# Side-chain changes in a minibinder against a Streptomyces metalloprotease

The binder covers a broad patch of its target, a sequence from a Streptomyces metalloprotease that may be a single domain. The patch spans several β-strands, the loops around them and a short helical stretch. All structures and binding outcomes here come from computation, and none is measured.

Target sequence: MPARESTAAAVDYVLSIEYDIANLSPSGGSLTITAGGPCVEDGQRDFTVNDVRDAWPSWNDRISSFQGFNTCDVNHYEHQVRNGGDTTGPKRSMTTMGDMSNKTTGLTFG

Starting binder, 92 residues: QKELEYSISMFENKIFDIDEDAELSSEEEAYKIAEKILRKVFGDSDEYTVKIQKQDNLWFVKFANEKKGKRHLIIIYDDKKWAYLHNLSYKK

Structure prediction before any mutation:
Amino acid sequence: MPARESTAAAVDYVLSIEYDIANLSPSGGSLTITAGGPCVEDGQRDFTVNDVRDAWPSWNDRISSFQGFNTCDVNHYEHQVRNGGDTTGPKRSMTTMGDMSNKTTGLTFG
Amino acid sequence: QKELEYSISMFENKIFDIDEDAELSSEEEAYKIAEKILRKVFGDSDEYTVKIQKQDNLWFVKFANEKKGKRHLIIIYDDKKWAYLHNLSYKK
Repeated sequence: MPARESTAAAVDYVLSIEYDIANLSPSGGSLTITAGGPCVEDGQRDFTVNDVRDAWPSWNDRISSFQGFNTCDVNHYEHQVRNGGDTTGPKRSMTTMGDMSNKTTGLTFG
Repeated sequence: QKELEYSISMFENKIFDIDEDAELSSEEEAYKIAEKILRKVFGDSDEYTVKIQKQDNLWFVKFANEKKGKRHLIIIYDDKKWAYLHNLSYKK
């Protein structure tokens, strides 16, 4: 049998869906972010996207609403995660992101 | 901080409208919608194993054919009557 992703693969768990337009509207485009496991509700960071530009440059400074899944709270960072800066704080979802709307470069999941 | 060994993937979604008259209240209905989109997009007759999960207002319909290395995720919004498709890569 060929090598395959028969175990917990990176695509098995949806962590969040990120939206260009407020109110979780997909009409402006959306990203689905996945991992090989869910978030654990133990107060620790489970996953990191240091910079959305690494995979999707056109999504930098574009996210205006989001919804977390698989027990993930999602924190949205103005800069790369390693550089810090302003954040939304960890939230399960936000239909509007206030001052962070259209400013996200990095994300963490926990 | 716990270091995570799992890779993360990001997928830009492709949006498909679904029948405005469809009632999306069961796994069977979610499967029918998702399979129709899958066949329309890929035009294949392959058989897939299917896993269906509902979370909040979304249906997640995962299709896999491990022999051919095909995996697809279709997400359907039950309150907005539209769906989108991810063409998932296999890791490795």

The binder's first strand pairs with the target's backbone from Ser30 to Thr34, while its other strands face target residues including Asp12, Ile17, Pro26 and Phe69. Each variant alters the binder and is compared with the parent, the best design up to that point.

## 1. His86→Val

The computed result for His86→Val is tighter binding to the target. Histidine, on the binder's sixth strand, hydrogen-bonds to target Thr32, which valine only grazes. Binder Tyr84 gains a hydrogen bond to target Ser30. A compact, β-branched side chain may suit this strand better than a polar ring. This variant becomes the parent.

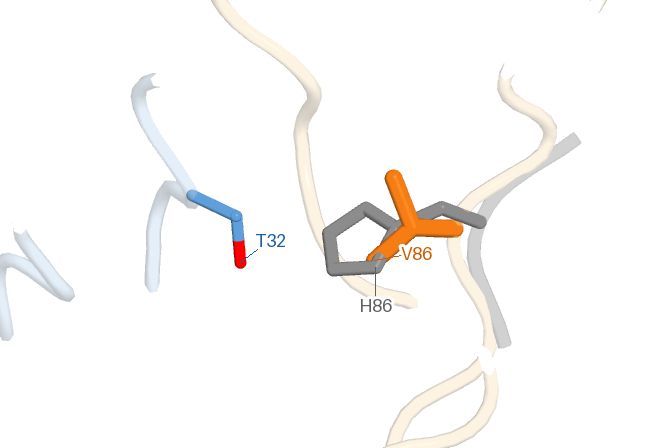
His86→Val beside target Thr32, with the old side chain gray, the new one orange and target residues blue. Dashes in these pictures mark polar contacts in a single prediction; the description keeps to bonds found in a majority of the models.

## 2. Trp82→Phe

The Trp82→Phe variant is predicted to perform on par with the parent. Both rings pack against target Pro26 from the sixth strand, so the smaller aromatic seems sufficient to cover the proline. Trp82 stays.

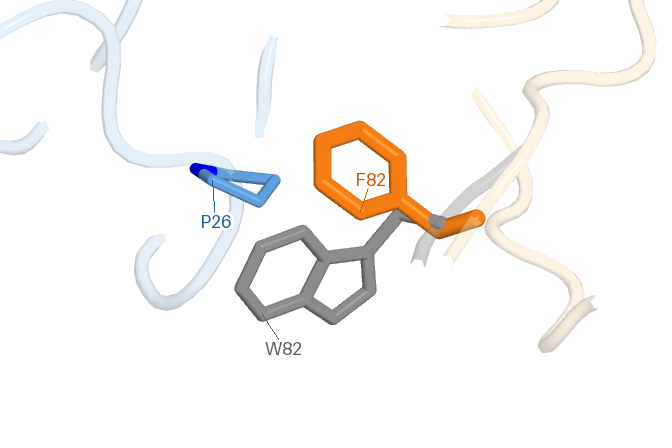
Trp82→Phe beside target Pro26.

## 3. Lys62→Phe

There is reason to expect that Lys62→Phe makes binding stronger. On the fourth strand, lysine's hydrogen bond to the backbone of target Asp12 gives way to a ring lying against that residue. Elsewhere, binder Asp56 gains a hydrogen bond to target Gln67, and binder Glu12 loses its salt bridge to target Arg62. The ring may bury more surface with less loss of flexibility. The change is kept.

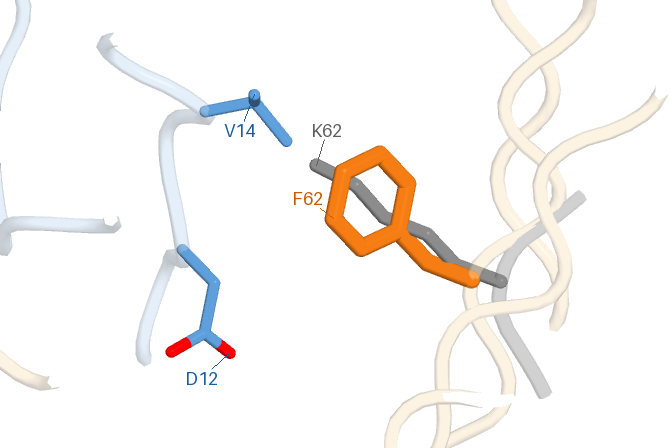
Lys62→Phe with target Asp12 and Val14.

## 4. Ser7→Ala

Much weaker binding is computed for Ser7→Ala. Serine, in the loop before the first strand, only brushes target Thr34, Ala35 and Gly36; alanine brushes these and Ala10. The binder shifts, and its Glu12 and Asn13 lose contact with target Leu31. The local contacts do not explain so large an effect. Ser7 stays.

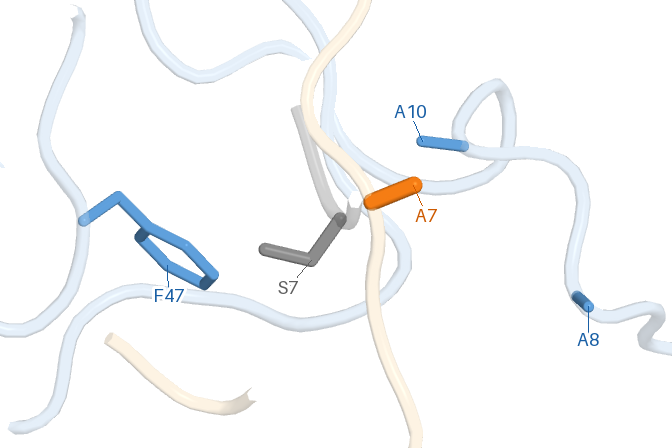
Ser7→Ala with target Ala8, Ala10 and Phe47.

## 5. Met10→Ile + Phe11→Tyr

In the model, Met10→Ile + Phe11→Tyr performs better than the parent. Both sit on the first strand. Like methionine, isoleucine packs against target Ile33, Val49 and Ala55, but it trades Val52 for Leu31 and Trp56, keeping the backbone hydrogen bond to Trp56. Tyrosine retains phenylalanine's backbone pairing with target Thr32 and packing on Thr34. Binder Gln55 gains a hydrogen bond to the backbone of target Asn70.

A branched side chain may fit the hydrophobic pocket well, though neither change is tested alone. Both carry forward.

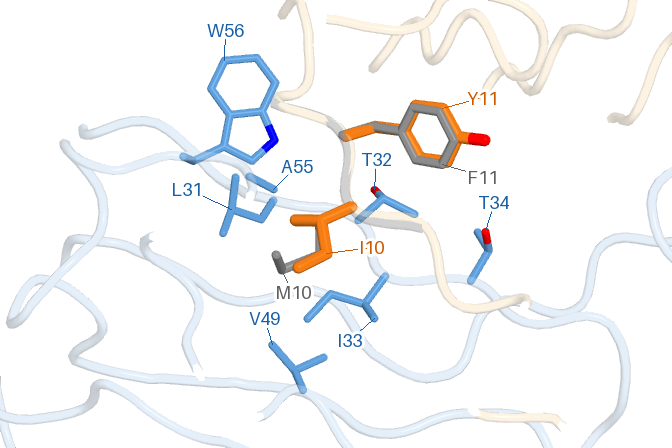
Met10→Ile + Phe11→Tyr with target Leu31, Thr32, Ile33, Thr34, Val49, Ala55 and Trp56.

## 6. Ser9→Ile

Ser9→Ile is expected to make binding weaker. Either residue pairs with target Thr34 through the first strand's backbone, so the added bulk brings no new contact. Binder Gln55 loses its bond to target Asn70, but nothing at position 9 explains the decline. The parent is unchanged.

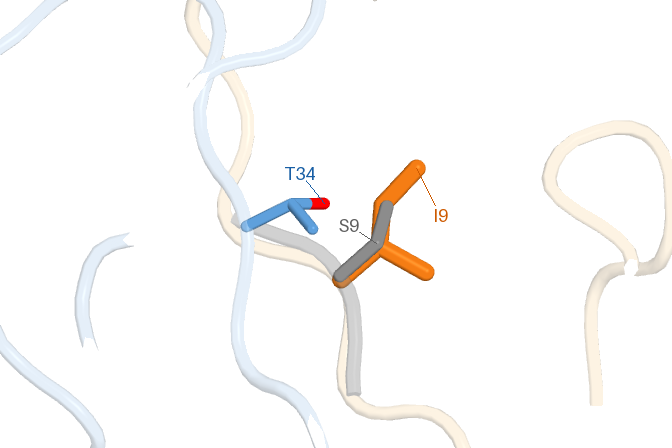
Ser9→Ile beside target Thr34.

## 7. Asn13→Gln + Lys81→Thr

The calculation for Asn13→Gln + Lys81→Thr gives far weaker binding. Just past the first strand, asparagine pairs with the backbone of target Ser30, hydrogen-bonds to Ser30 and Thr32, and packs against Leu31. Glutamine holds none of these, perhaps because its extra methylene misplaces the amide. Loop position 81 has no lasting target contact either way, making position 13 the likelier cause. Neither change is kept.

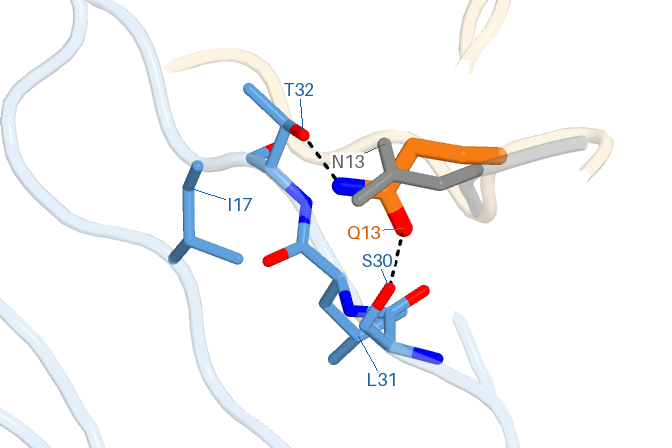
Asn13→Gln with target Ile17, Ser30, Leu31 and Thr32.

## 8. Ser9→Ile + Leu88→Lys

Against the target, Ser9→Ile + Leu88→Lys is predicted to perform worse than the parent. Position 9 keeps its backbone pairing with target Thr34. Loop residue Leu88 rests against target Asp12, whereas lysine makes no stable contact despite the complementary charge. Ser9→Ile is unfavorable alone, so the lysine's share is unclear. Both are dropped.

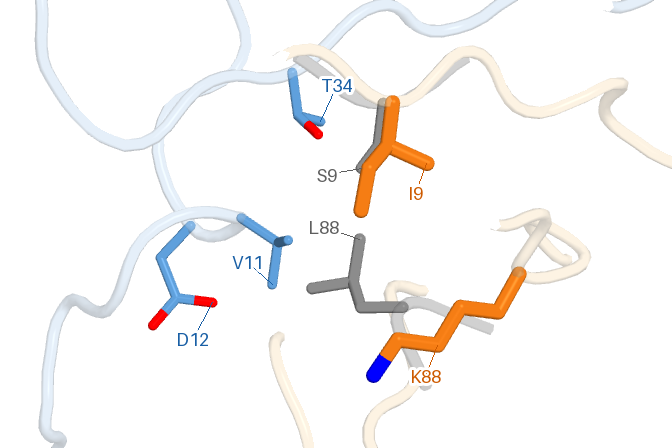
Ser9→Ile + Leu88→Lys with target Val11, Asp12 and Thr34.

## 9. Tyr77→Trp

The model gives reason to expect stronger binding from Tyr77→Trp. Tyrosine, on the fifth strand, packs against target Pro26, while tryptophan only skims Leu24 and Pro26. However, binder Tyr84 now packs against target Ile17 and hydrogen-bonds to Tyr19, although binder Asp56 loses its bond to target Gln67. The benefit may be indirect, with the larger ring settling its neighbor against the target. This variant is the new parent.

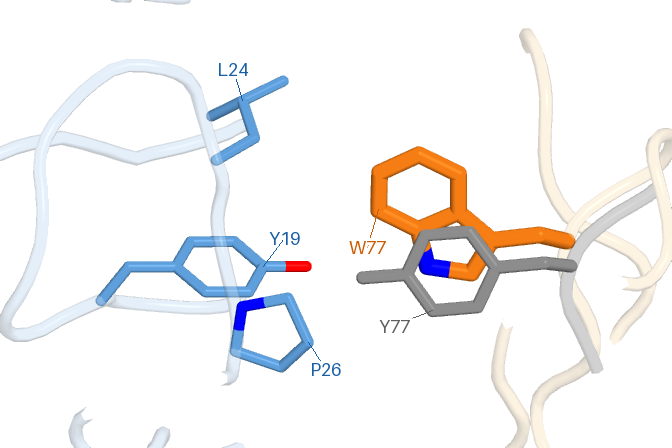
Tyr77→Trp with target Tyr19, Leu24 and Pro26.

## 10. Glu12→Tyr + Glu66→Gln

Computed binding for Glu12→Tyr + Glu66→Gln is much weaker. On the first strand, Glu12 packs against target Leu31 and Trp56 and hydrogen-bonds to Trp59; tyrosine keeps none of this. Loop position 66 goes from no stable contact to grazing target Ala9 and Ala10. The binder moves, taking its Ile8 off target Phe47, Thr48 and Val49. A bulky ring may not fit the glutamate's site, but the changes are not separated. Neither is adopted.

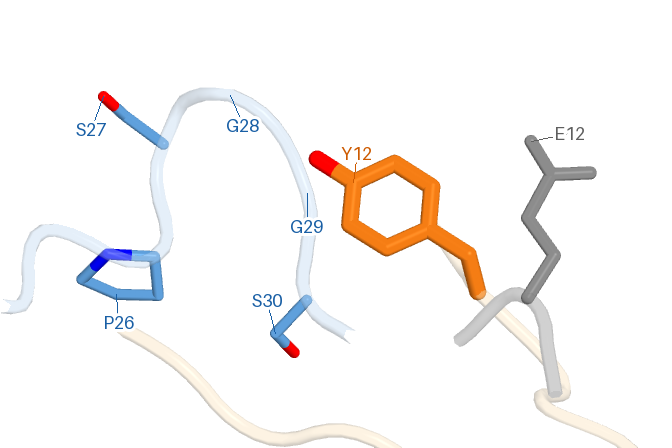
Glu12→Tyr, with the old binder laid onto the new pose, near target Pro26 through Ser30.

## 11. Asn13→Gln + Phe16→Leu

Asn13→Gln + Phe16→Leu performs far worse than the parent in the prediction. Glutamine again loses asparagine's hold on target Ser30, Leu31 and Thr32. Second-strand position 16 has no persistent target contact with either side chain. The binder shifts, and its Tyr84 leaves target Ile17 and Tyr19. Suspicion falls on position 13, though Phe16 could matter to the fold. The parent stands.

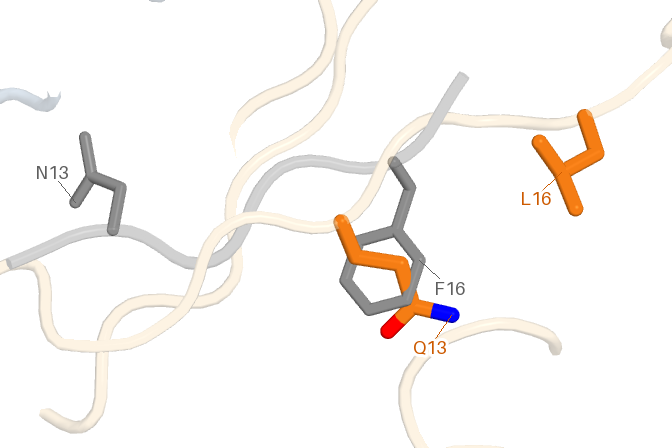
Asn13→Gln + Phe16→Leu, with the old binder laid onto the new pose and no target residue near enough to draw.

## 12. Gln55→Gly

Weaker binding is expected from Gln55→Gly. From the third strand, glutamine lies against target Phe69 and hydrogen-bonds to the backbone of Asn70. Glycine keeps only a faint contact with Phe69, and binder Tyr84 loses target Ile17 and Tyr19. Removing the side chain probably costs packing and may loosen the strand. Gln55 stays.

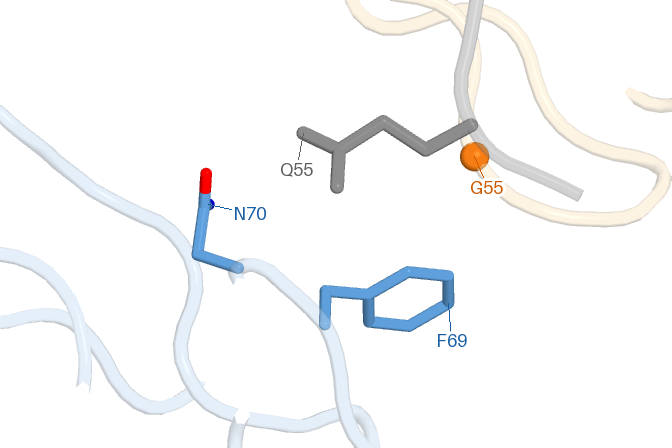
Gln55→Gly with target Phe69 and Asn70.

## 13. Leu88→Phe

For Leu88→Phe, computed binding is essentially unaltered. In this parent, leucine only grazes target Asp12, and phenylalanine packs against it. More nonpolar contact between this loop and an acidic residue apparently adds little. Leu88 stays.

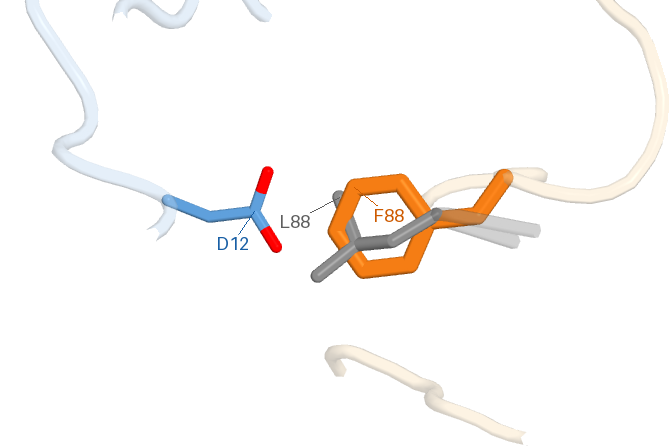
Leu88→Phe beside target Asp12.

## 14. Glu66→Trp

The Glu66→Trp variant is modelled as roughly level with the parent. Glutamate has no lasting target contact, while tryptophan reaches from the loop to target Val11. Binder Tyr31 and Val50 also pick up target Pro2 and Glu5, respectively. These contacts near the target's N-terminus may be too peripheral to help. The change is not kept.

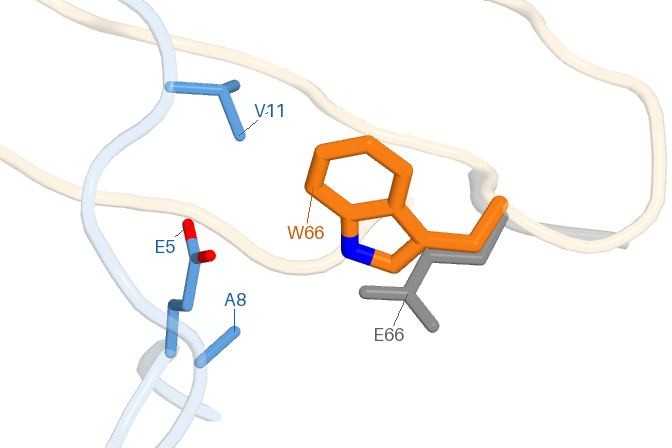
Glu66→Trp with target Glu5, Ala8 and Val11.

## 15. Val86→Ser

There is reason to expect that Val86→Ser weakens binding. Valine, which by now packs against target Thr32, gives way to a hydroxyl that hydrogen-bonds to it. Binder Asn13 loses contact with target Leu31. Both histidine and serine bond to Thr32 and trail valine, suggesting that nonpolar packing is worth more here. Val86 stays.

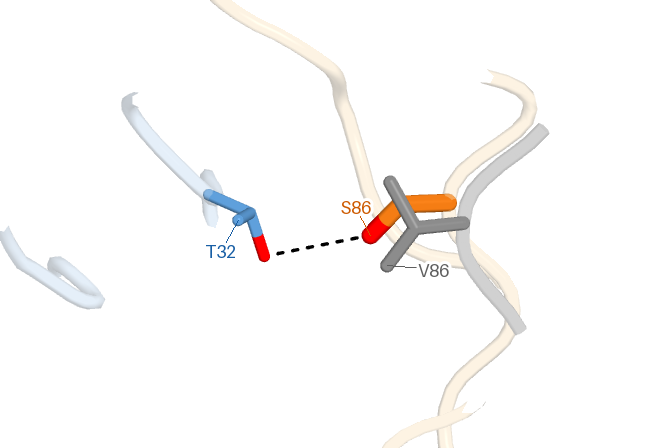
Val86→Ser beside target Thr32.

## 16. Asn13→Gln + Thr49→Ile

The computation for Asn13→Gln + Thr49→Ile shows far weaker binding. Of asparagine's contacts, glutamine retains only a hydrogen bond to target Ser30. On the third strand, Thr49 has no stable target contact, and isoleucine just brushes target Arg4. The binder shifts, and its Ser9 unpairs from target Thr34. Asn13→Gln is never tested alone, but a large predicted loss with every accompanying change implicates it. The parent is retained.

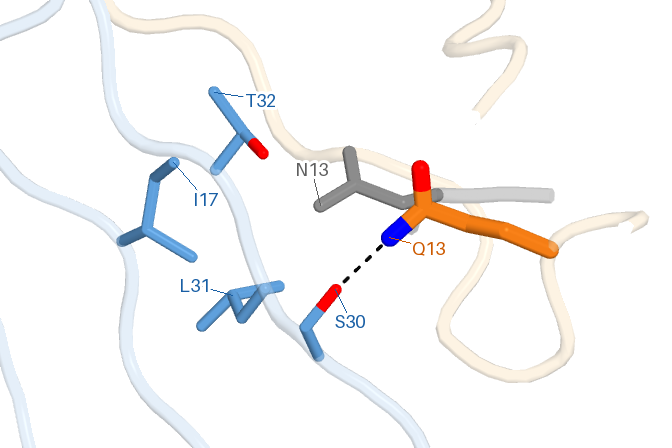
Asn13→Gln with target Ile17, Ser30, Leu31 and Thr32.

## 17. Phe60→Met

The Phe60→Met variant is predicted to perform much worse than the parent. From the fourth strand, phenylalanine spans target Val14 and Phe69; methionine reaches only Val14. The binder moves, its Gln55 leaving target Phe69 and its Ile75 leaving target Ile17. A rigid aromatic ring seems to brace this area in a way a flexible chain cannot. Phe60 stays.

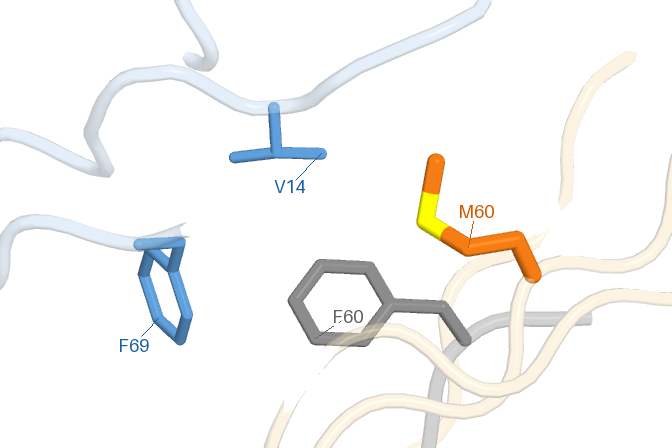
Phe60→Met with target Val14 and Phe69.

## The best design

Variant 9 is the best overall, carrying Met10→Ile, Phe11→Tyr, Lys62→Phe, Tyr77→Trp and His86→Val. It is predicted to bind far better than the starting design, with a confidently modelled interface.

Final binder: QKELEYSISIYENKIFDIDEDAELSSEEEAYKIAEKILRKVFGDSDEYTVKIQKQDNLWFVFFANEKKGKRHLIIIWDDKKWAYLVNLSYKK

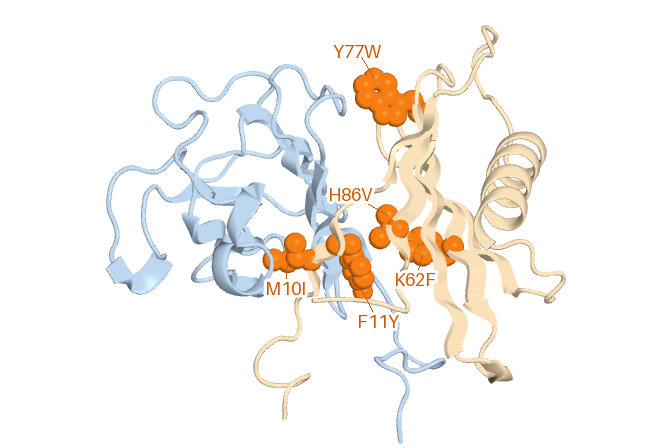
The whole final complex, target pale blue and binder pale orange, with side chains that differ from the start as orange spheres.

## What this target wants from a binder

The predictions favor a first strand paired with target Ser30 to Thr34. Along it, binder Ile10 fills the hydrophobic pocket around target Ile33 and Val49, Glu12 bonds to target Trp59, and the short amide of Asn13 engages target Ser30 and Thr32. Serine is preferred at binder positions 7 and 9, for reasons the contacts leave unclear.

Across the remaining strands, they favor aromatics: Phe60 against target Val14 and Phe69, Phe62 against target Asp12, and tryptophan or phenylalanine at 82 against target Pro26. Trp77 may help by positioning binder Tyr84 on target Ile17 and Tyr19. Position 86 does best with nonpolar valine, and 55 with glutamine reaching target Phe69 and Asn70.

They argue against lengthening Asn13, removing the ring at 60 or the side chain at 55, making 86 polar and, less certainly, putting tyrosine at 12. Larger aromatics at loop positions 66 and 88 add contact without improving predicted binding.